The target is a DUF7674 domain-containing protein from Gammaproteobacteria, and the sequence used here may be just one domain of it. Its binding site is mostly helical, mixing acidic side chains with nonpolar and aromatic ones, and extends into a loop near the C-terminus.

Target sequence: MEFLGYGAQDFMYTEKMETFSQFTTNAIKRFDERTVKAHFEYMSNKLKQASKVEAEYIDVYYVESLMWDIKDKKAKQWGWSLLPNNLRALYREMWGDSDF

The starting binder, a 68-residue helical miniprotein: SNHPMFAKVKASMLVASLREKVKTKSPSQQQRFEELAAEFNRLEAAGASEEEFKPLVEELKALLRAVQ

Predicted starting complex, target first:
Amino acid sequence: MEFLGYGAQDFMYTEKMETFSQFTTNAIKRFDERTVKAHFEYMSNKLKQASKVEAEYIDVYYVESLMWDIKDKKAKQWGWSLLPNNLRALYREMWGDSDF
Amino acid sequence: SNHPMFAKVKASMLVASLREKVKTKSPSQQQRFEELAAEFNRLEAAGASEEEFKPLVEELKALLRAVQ
């Protein structure tokens, strides 16, 4: 699929997706349940409606970056507990299960 | 043709994560990591295709599972 059909250039689309993932990660760090659930629901629904290319962008730039800088194991386990099943499957496929 | 290299990005992320994780592991696991990291560098320098990175991603994932 051509990126031109989605507006922004590759760099800008990927940067915005990673930035949103960092906003979610920061909300996890502060245990902001309402924000985390809203972000996860939004991205889970986008994944359900995504084209193959869009799903790969969500996988690589949102899910695989999620919680990358969380050192606090309690916060990371808590964020994992809120992760919707379709996003969790992508995370598990990349990183495995050992920490959750 | 001119689309994102998702497998290359995944391989890069796996190499970065494994580099730290293997520091405390067996010499054979550390050697396997160095072989895979060198393969990534060769593929990157060669301008390899998305398809060429896919097997490397699978090998990196296998090592990650083994050292977790």

All the structures and outcomes described here are computed, and none is measured.

The binder meets the target mainly through its first and third helices. Helix 1 runs from the target's Glu56 to Tyr61 stretch, past Glu64, to Met94 and Trp95. Helix 3 and the binder's tail lie along target residues Arg92 to Ser98. Each variant is built on the running best, initially the starting design, and compared with it.

The first variant changes His3 to Glu and Phe6 to Tyr. His3 sits in a loop with no lasting target contact, while Phe6, in helix 1, rests against the target's Glu56, Tyr57, Val60 and Tyr61. The result is a large predicted loss. The binder can no longer be placed with confidence, so its new contacts are unknown. The added hydroxyl may be awkward to bury, or the glutamate may be repelled by this acidic surface.

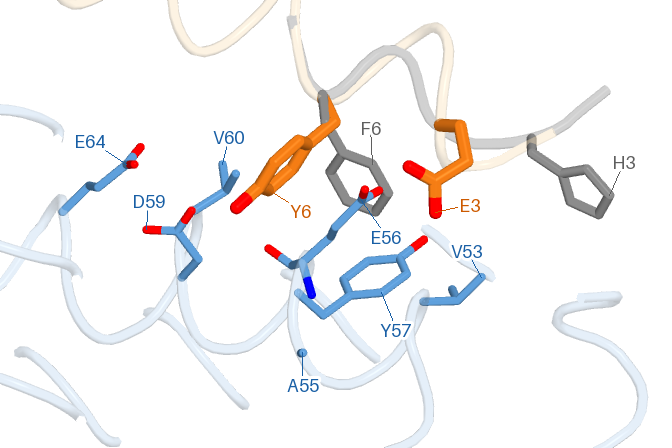
His3 to Glu and Phe6 to Tyr, overlaid on the earlier pose, with old side chains in gray, new ones in orange and target residues, including Glu56, Tyr57 and Val60, in blue. The close-ups each come from a single predicted structure, whose polar contacts are dashed; the description keeps to bonds found in a majority of the models.

Next come Lys10 to Val and Arg65 to Lys. Lys10, in helix 1, forms salt bridges with the target's Asp59 and Glu64 and lies against Val60 and Met94. Arg65, in helix 3, hydrogen-bonds to the target backbone at Arg92 and Glu93. This variant is far inferior by the score, and no reliable pose emerges. Valine lacks lysine's reach and charge, while lysine offers fewer hydrogen-bond donors than arginine, so either substitution could be responsible.

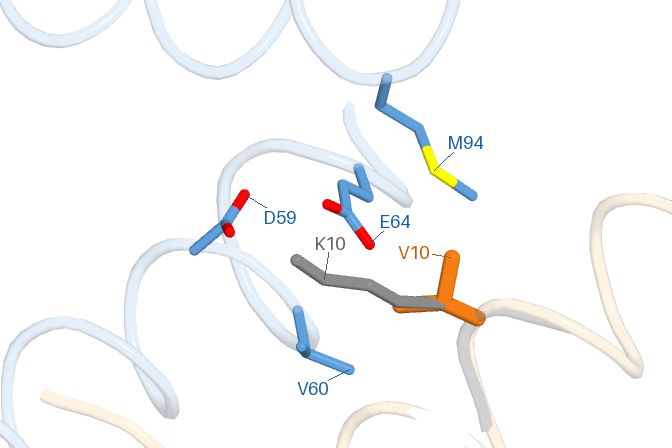
Lys10 to Val, overlaid on the earlier pose, with target Asp59, Val60, Glu64 and Met94.

The same salt-bridging and backbone-binding positions change again, Lys10 to Pro and Arg65 to Gln. The pair is predicted to destabilize the complex greatly, leaving the docking uncertain. Both positive charges disappear, and proline, which has no backbone NH, may also distort helix 1.

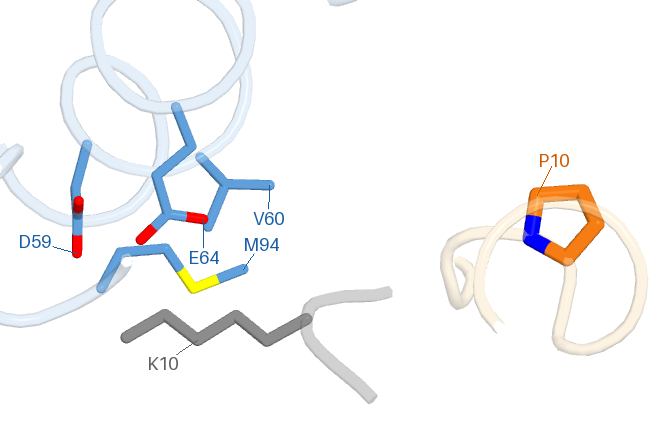
Lys10 to Pro, overlaid on the earlier pose, beside target Asp59, Val60 and Glu64.

Phe6 to Trp enlarges the ring that rests on the target's Tyr57, Val60 and Tyr61. It comes with Lys61 to Phe in helix 3, where the lysine pairs with target Glu93 and touches Met94. This is a much poorer predicted binder, with no trustworthy placement. Tryptophan may be too bulky for the space, and phenylalanine cannot form a salt bridge.

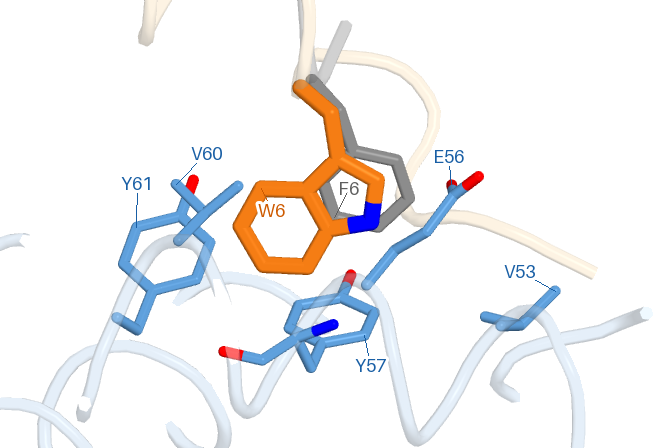
Phe6 to Trp, overlaid on the earlier pose, with target Glu56, Tyr57, Val60 and Tyr61.

Another variant changes Ser28 to Glu in helix 2 and Glu59 to Lys in helix 3. Neither original residue touches the target consistently. The pair is computed to be favorable, and both substitutions join the running best. The new side chains also make no lasting target contact. Elsewhere, binder Lys61 gains a hydrogen bond to the backbone of target Glu93, while binder Glu58 comes near that residue's like charge. These mixed shifts do not clearly explain the gain.

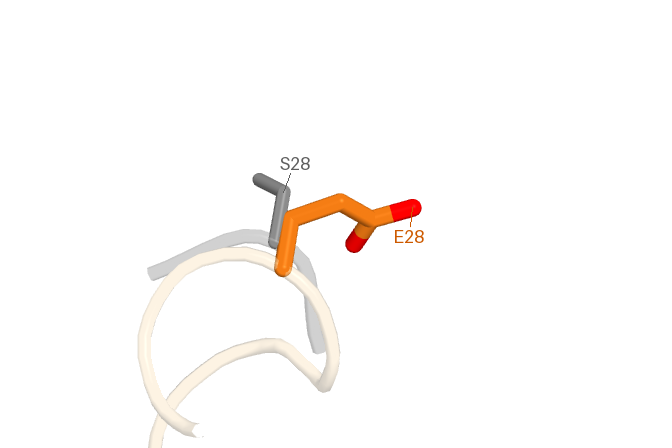
Ser28 to Glu, with no target residue near enough to be drawn.

Met13 to Arg is then paired with Glu34 to Gln. Met13, in helix 1, leans on the target's Glu64 and Trp95, whereas Glu34, in helix 2, has no regular contact. The outcome is a predicted gain, and both substitutions are carried forward. Arg13 gives up the Trp95 contact but still lies against Glu64, forms salt bridges with Glu18 and Glu64, and hydrogen-bonds to the backbone of Val60. Gln34 stays out of the interface. A long, positive side chain suits this acidic patch, making arginine the likelier cause, although it is not tested alone.

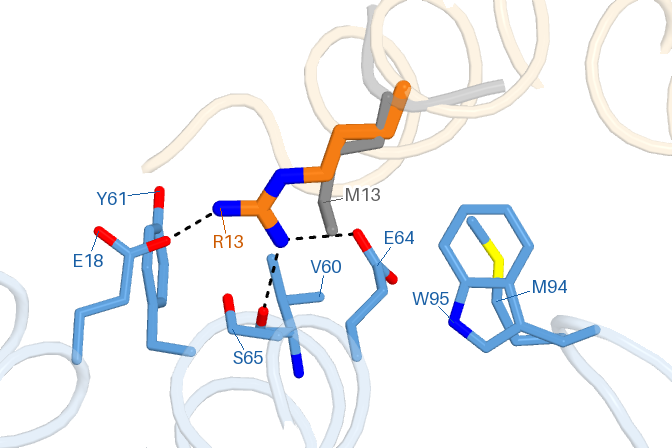
Met13 to Arg, with target Glu18, Val60, Glu64 and Trp95.

Phe6 to Ile and Lys10 to Glu replace the ring on the target's Tyr57 and Tyr61 and the charge partner of its Asp59 and Glu64. Together they are computed to be highly unfavorable, and the binder finds no dependable position. Glutamate would face two acids where lysine attracts them, and isoleucine probably covers less surface than the ring.

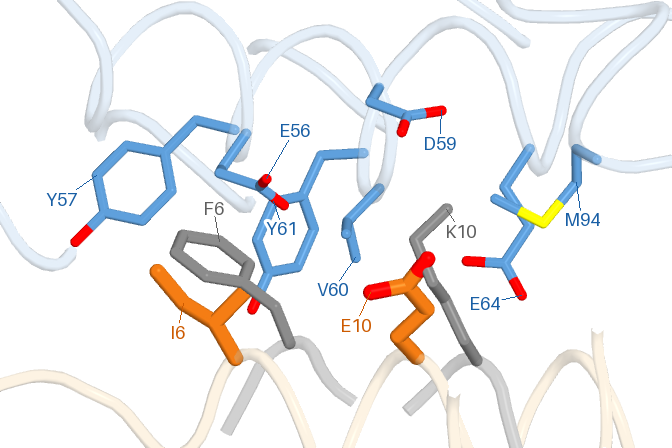
Phe6 to Ile and Lys10 to Glu, with target Tyr57, Asp59, Tyr61 and Glu64.

Two leucines change next, Leu14 to Gln and Leu64 to Phe. Leu14, in helix 1, nestles against the target's Met94 and Trp95, and Leu64, in helix 3, also meets Trp95. By the score, this variant is far inferior. Yet the new residues keep those contacts, and Gln14 adds a hydrogen bond to the Met94 backbone, so the contacts alone do not account for the loss. Burying a polar amide may cost more than that bond returns, or phenylalanine may fit less snugly.

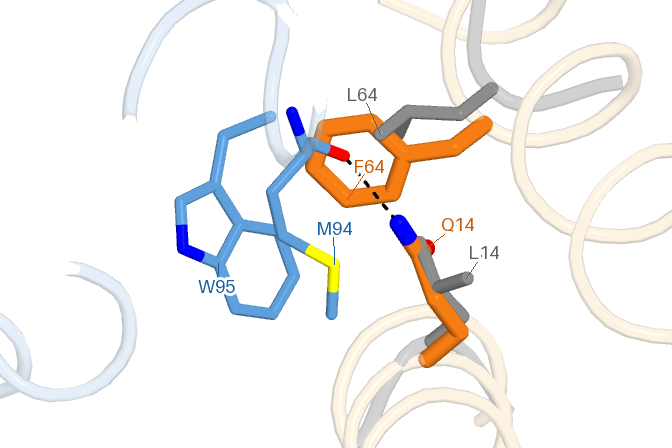
Leu14 to Gln and Leu64 to Phe, beside target Met94 and Trp95.

Lys10 to Tyr and Arg13 to Ser replace the residues that bridge to the target's Glu18, Asp59 and Glu64. A large predicted loss follows, with no well-defined binding mode. Neither replacement is charged, which probably leaves this cluster of acids without partners.

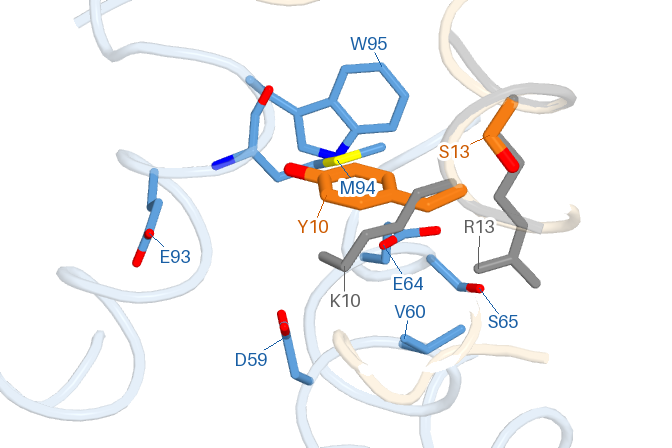
Lys10 to Tyr and Arg13 to Ser, overlaid on the earlier pose, with target Asp59, Val60 and Glu64.

The following variant takes Arg13 to Glu and Leu14 to Glu. The arginine pairs with target Glu18 and Glu64, and the leucine covers Met94 and Trp95. These substitutions are predicted to destabilize the complex severely, and the pose becomes unreliable. One new carboxylate would face like charges and the other a nonpolar surface, both plausible penalties.

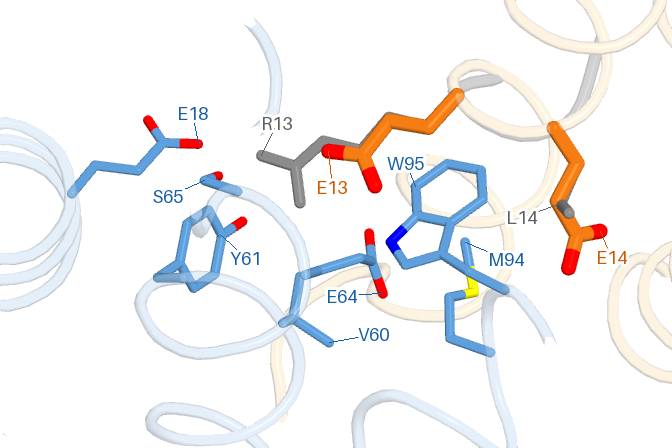
Arg13 to Glu and Leu14 to Glu, overlaid on the earlier pose, with target Glu18, Glu64, Met94 and Trp95.

At the binder's C-terminal end, Arg65 to Lys accompanies Gln68 to Met. Arg65 binds the target backbone at Arg92 and Glu93, and in the running best Gln68 hydrogen-bonds to Ser98 and the Trp95 backbone. The variant is a far poorer predicted binder. Lys65 has no lasting contact, and Met68 rests on Ser98 without either hydrogen bond. Positive charge at position 65 therefore seems insufficient to hold the target backbone, which may need arginine's length and broad guanidinium group.

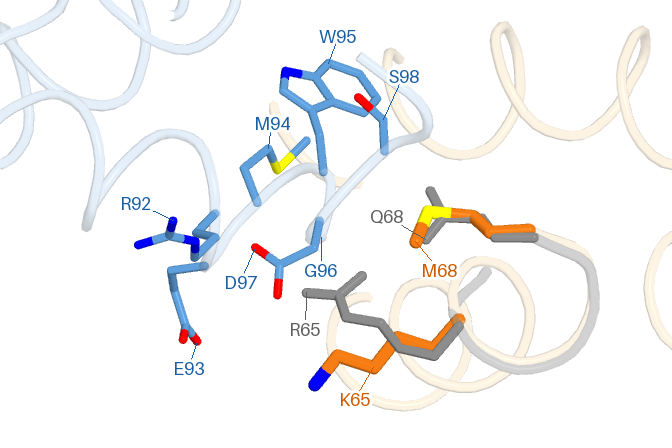
Arg65 to Lys and Gln68 to Met, with target Arg92, Glu93, Trp95 and Ser98.

Back in helix 1, Val9 to Tyr and Leu14 to Tyr replace side chains that touch the target's Val60 and its Met94 and Trp95, respectively. The combination is computed to be very unfavorable and gives no credible pose. Two large rings may prevent the helix from sitting close to the target.

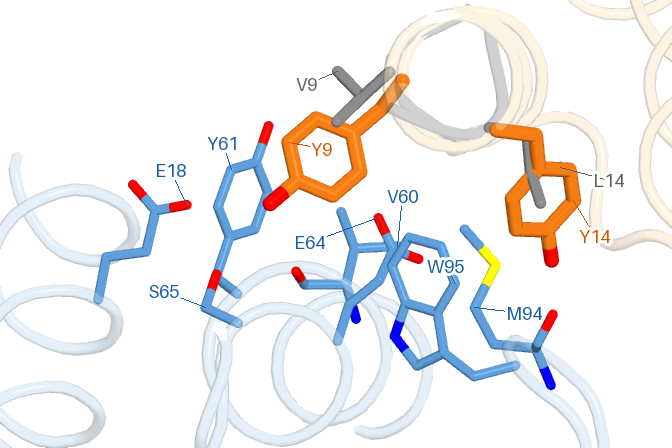
Val9 to Tyr and Leu14 to Tyr, overlaid on the earlier pose, with target Val60, Met94 and Trp95.

Phe6 to Asn and Leu14 to Ile alter the contacts around target Tyr57 and Trp95, at opposite ends of the patch that helix 1 covers. The predicted loss is large, and the binder's placement is uncertain. Asparagine is a small, polar stand-in for a ring. Isoleucine keeps leucine's size but branches nearer the backbone, which could also spoil the fit.

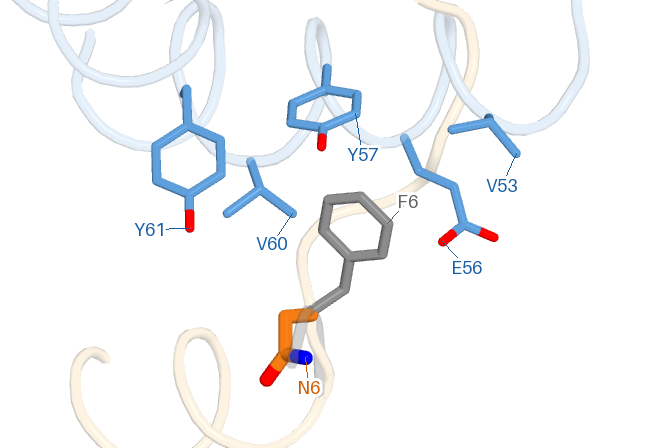
Phe6 to Asn, overlaid on the earlier pose, with target Tyr57, Val60 and Tyr61.

Arg13 to Gln is tried with Lys61 to Arg. Arg13 bridges target Glu18 and Glu64, while Lys61 now only lies against Met94. This variant proves far inferior by the score, with no convincing pose. Glutamine offers neither arginine's charge nor the nonpolar surface of the original methionine, though the bulkier residue at position 61 may share responsibility.

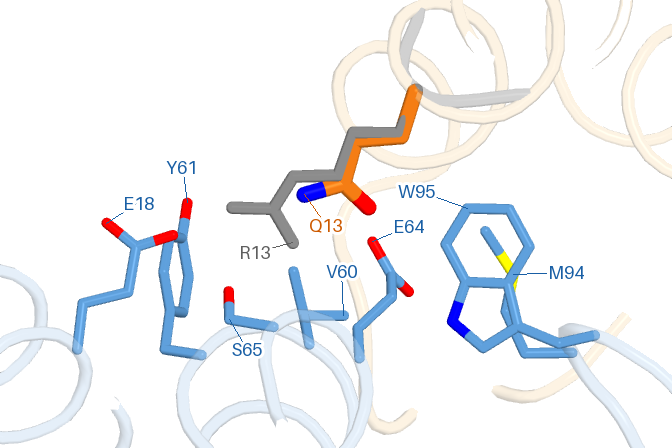
Arg13 to Gln, overlaid on the earlier pose, with target Glu18, Val60 and Glu64.

Arg65 to Asn and Gln68 to Lys revisit the residues that hydrogen-bond along the target's Arg92 to Ser98 segment. They are predicted to destabilize the complex substantially. Asn65 loses steady contact, probably because it is too short. Lys68 keeps the bond to the Trp95 backbone and touches Ser98, but no longer hydrogen-bonds to it. Binder Arg13 gains a contact with Trp95, which apparently does not compensate.

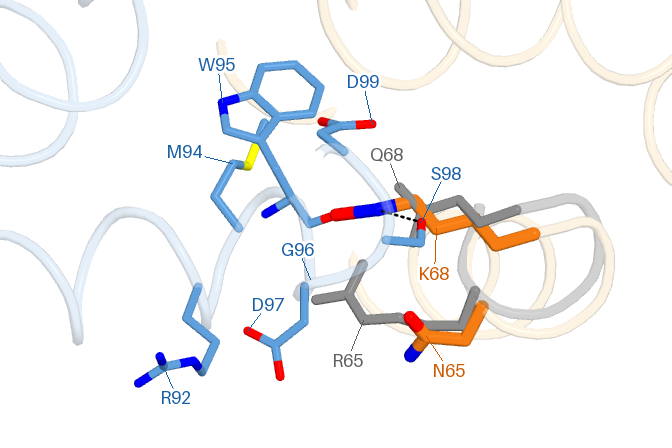
Arg65 to Asn and Gln68 to Lys, with target Arg92, Trp95 and Ser98.

Phe6 to Lys and Leu64 to Phe change the ring on target Val60 and its neighbors, along with the leucine on Trp95. The result is a much poorer predicted binder that cannot be docked confidently. Despite the nearby acids, position 6 seems to need nonpolar coverage more than charge. However, Phe64 also appears in an earlier loss and may contribute here.

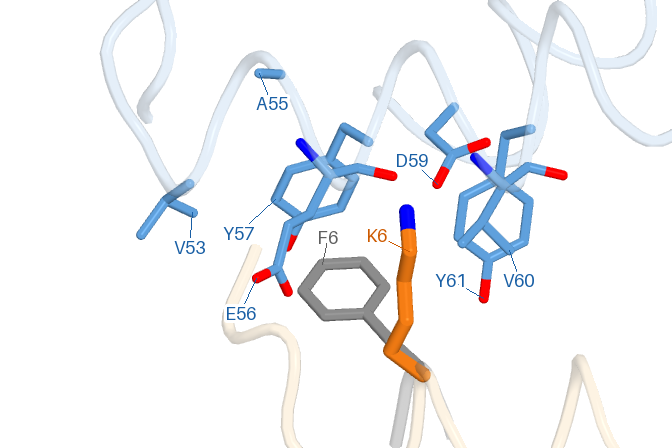
Phe6 to Lys, overlaid on the earlier pose, with target Glu56, Tyr57, Asp59 and Val60.

Val9 to Thr comes with Arg13 to Tyr. Both original residues contact target Val60, and the arginine also pairs with Glu18 and Glu64. The change is computed to be strongly unfavorable, and no clear pose results. Threonine would put a hydroxyl against a nonpolar side chain, while tyrosine's rigid, neutral ring cannot reproduce the salt bridges.

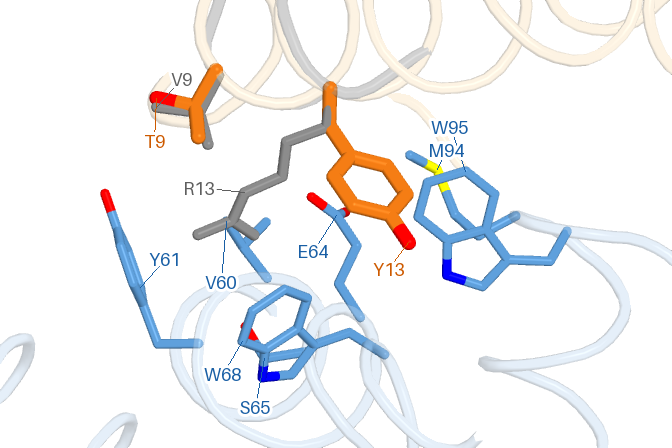
Val9 to Thr and Arg13 to Tyr, overlaid on the earlier pose, with target Val60, Tyr61 and Glu64.

Phe6 to Val and Gln68 to Asn shorten the side chain on target Glu56, Tyr57, Val60 and Tyr61 and the one bonded to Trp95 and Ser98. This brings a large predicted loss. Val6 still touches Glu56 and Val60 but misses both tyrosines, and Asn68 touches Ser98 without either hydrogen bond. Reach appears to matter at both ends of the interface.

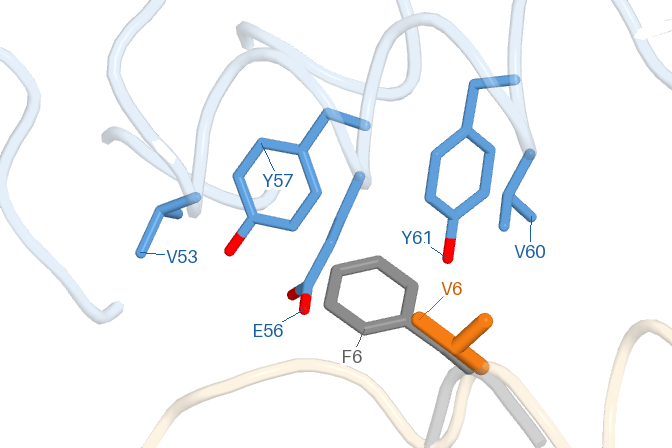
Phe6 to Val, with target Glu56, Tyr57, Val60 and Tyr61.

The best design overall is the one reached by Met13 to Arg and Glu34 to Gln, which also carries Ser28 to Glu and Glu59 to Lys. It is a far better predicted binder than the start, and its interface is modelled with confidence.

Its sequence: SNHPMFAKVKASRLVASLREKVKTKSPEQQQRFQELAAEFNRLEAAGASEEEFKPLVEKLKALLRAVQ

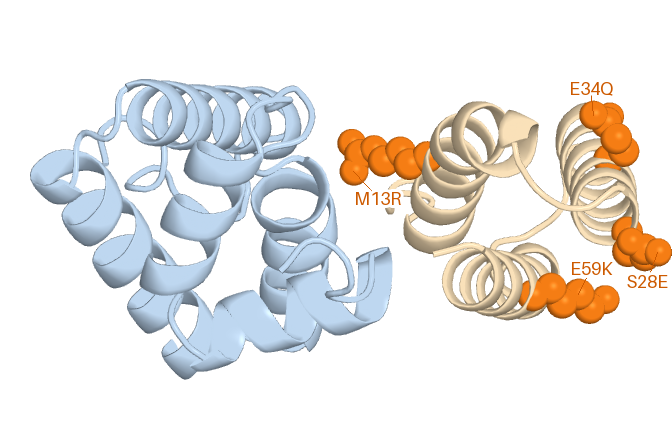
The final complex, with the target in pale blue, the binder in pale orange and the side chains that differ from the start as orange spheres.

Because the substitutions come in pairs, preferences at single positions remain inferences. On helix 1, the predictions favor phenylalanine at position 6 to span the target's Tyr57, Val60 and Tyr61, with a compact valine at 9 against Val60. They favor long, positive side chains, Lys10 and Arg13, facing the target's Glu18, Asp59 and Glu64. The target's Met94 and Trp95 appear best covered by the binder's Leu14 and Leu64, supported by Ser17 and Lys61. At the C-terminal end, Arg65 and Gln68 supply the reach and hydrogen bonds that suit the target's backbone and Ser98.

The predictions argue against negative or neutral replacements for Lys10 and Arg13, polar or bulkier residues at the nonpolar contacts, and shorter side chains at 65 and 68. Even conservative swaps at the interface deserve caution, since every variant containing one is a much poorer predicted binder.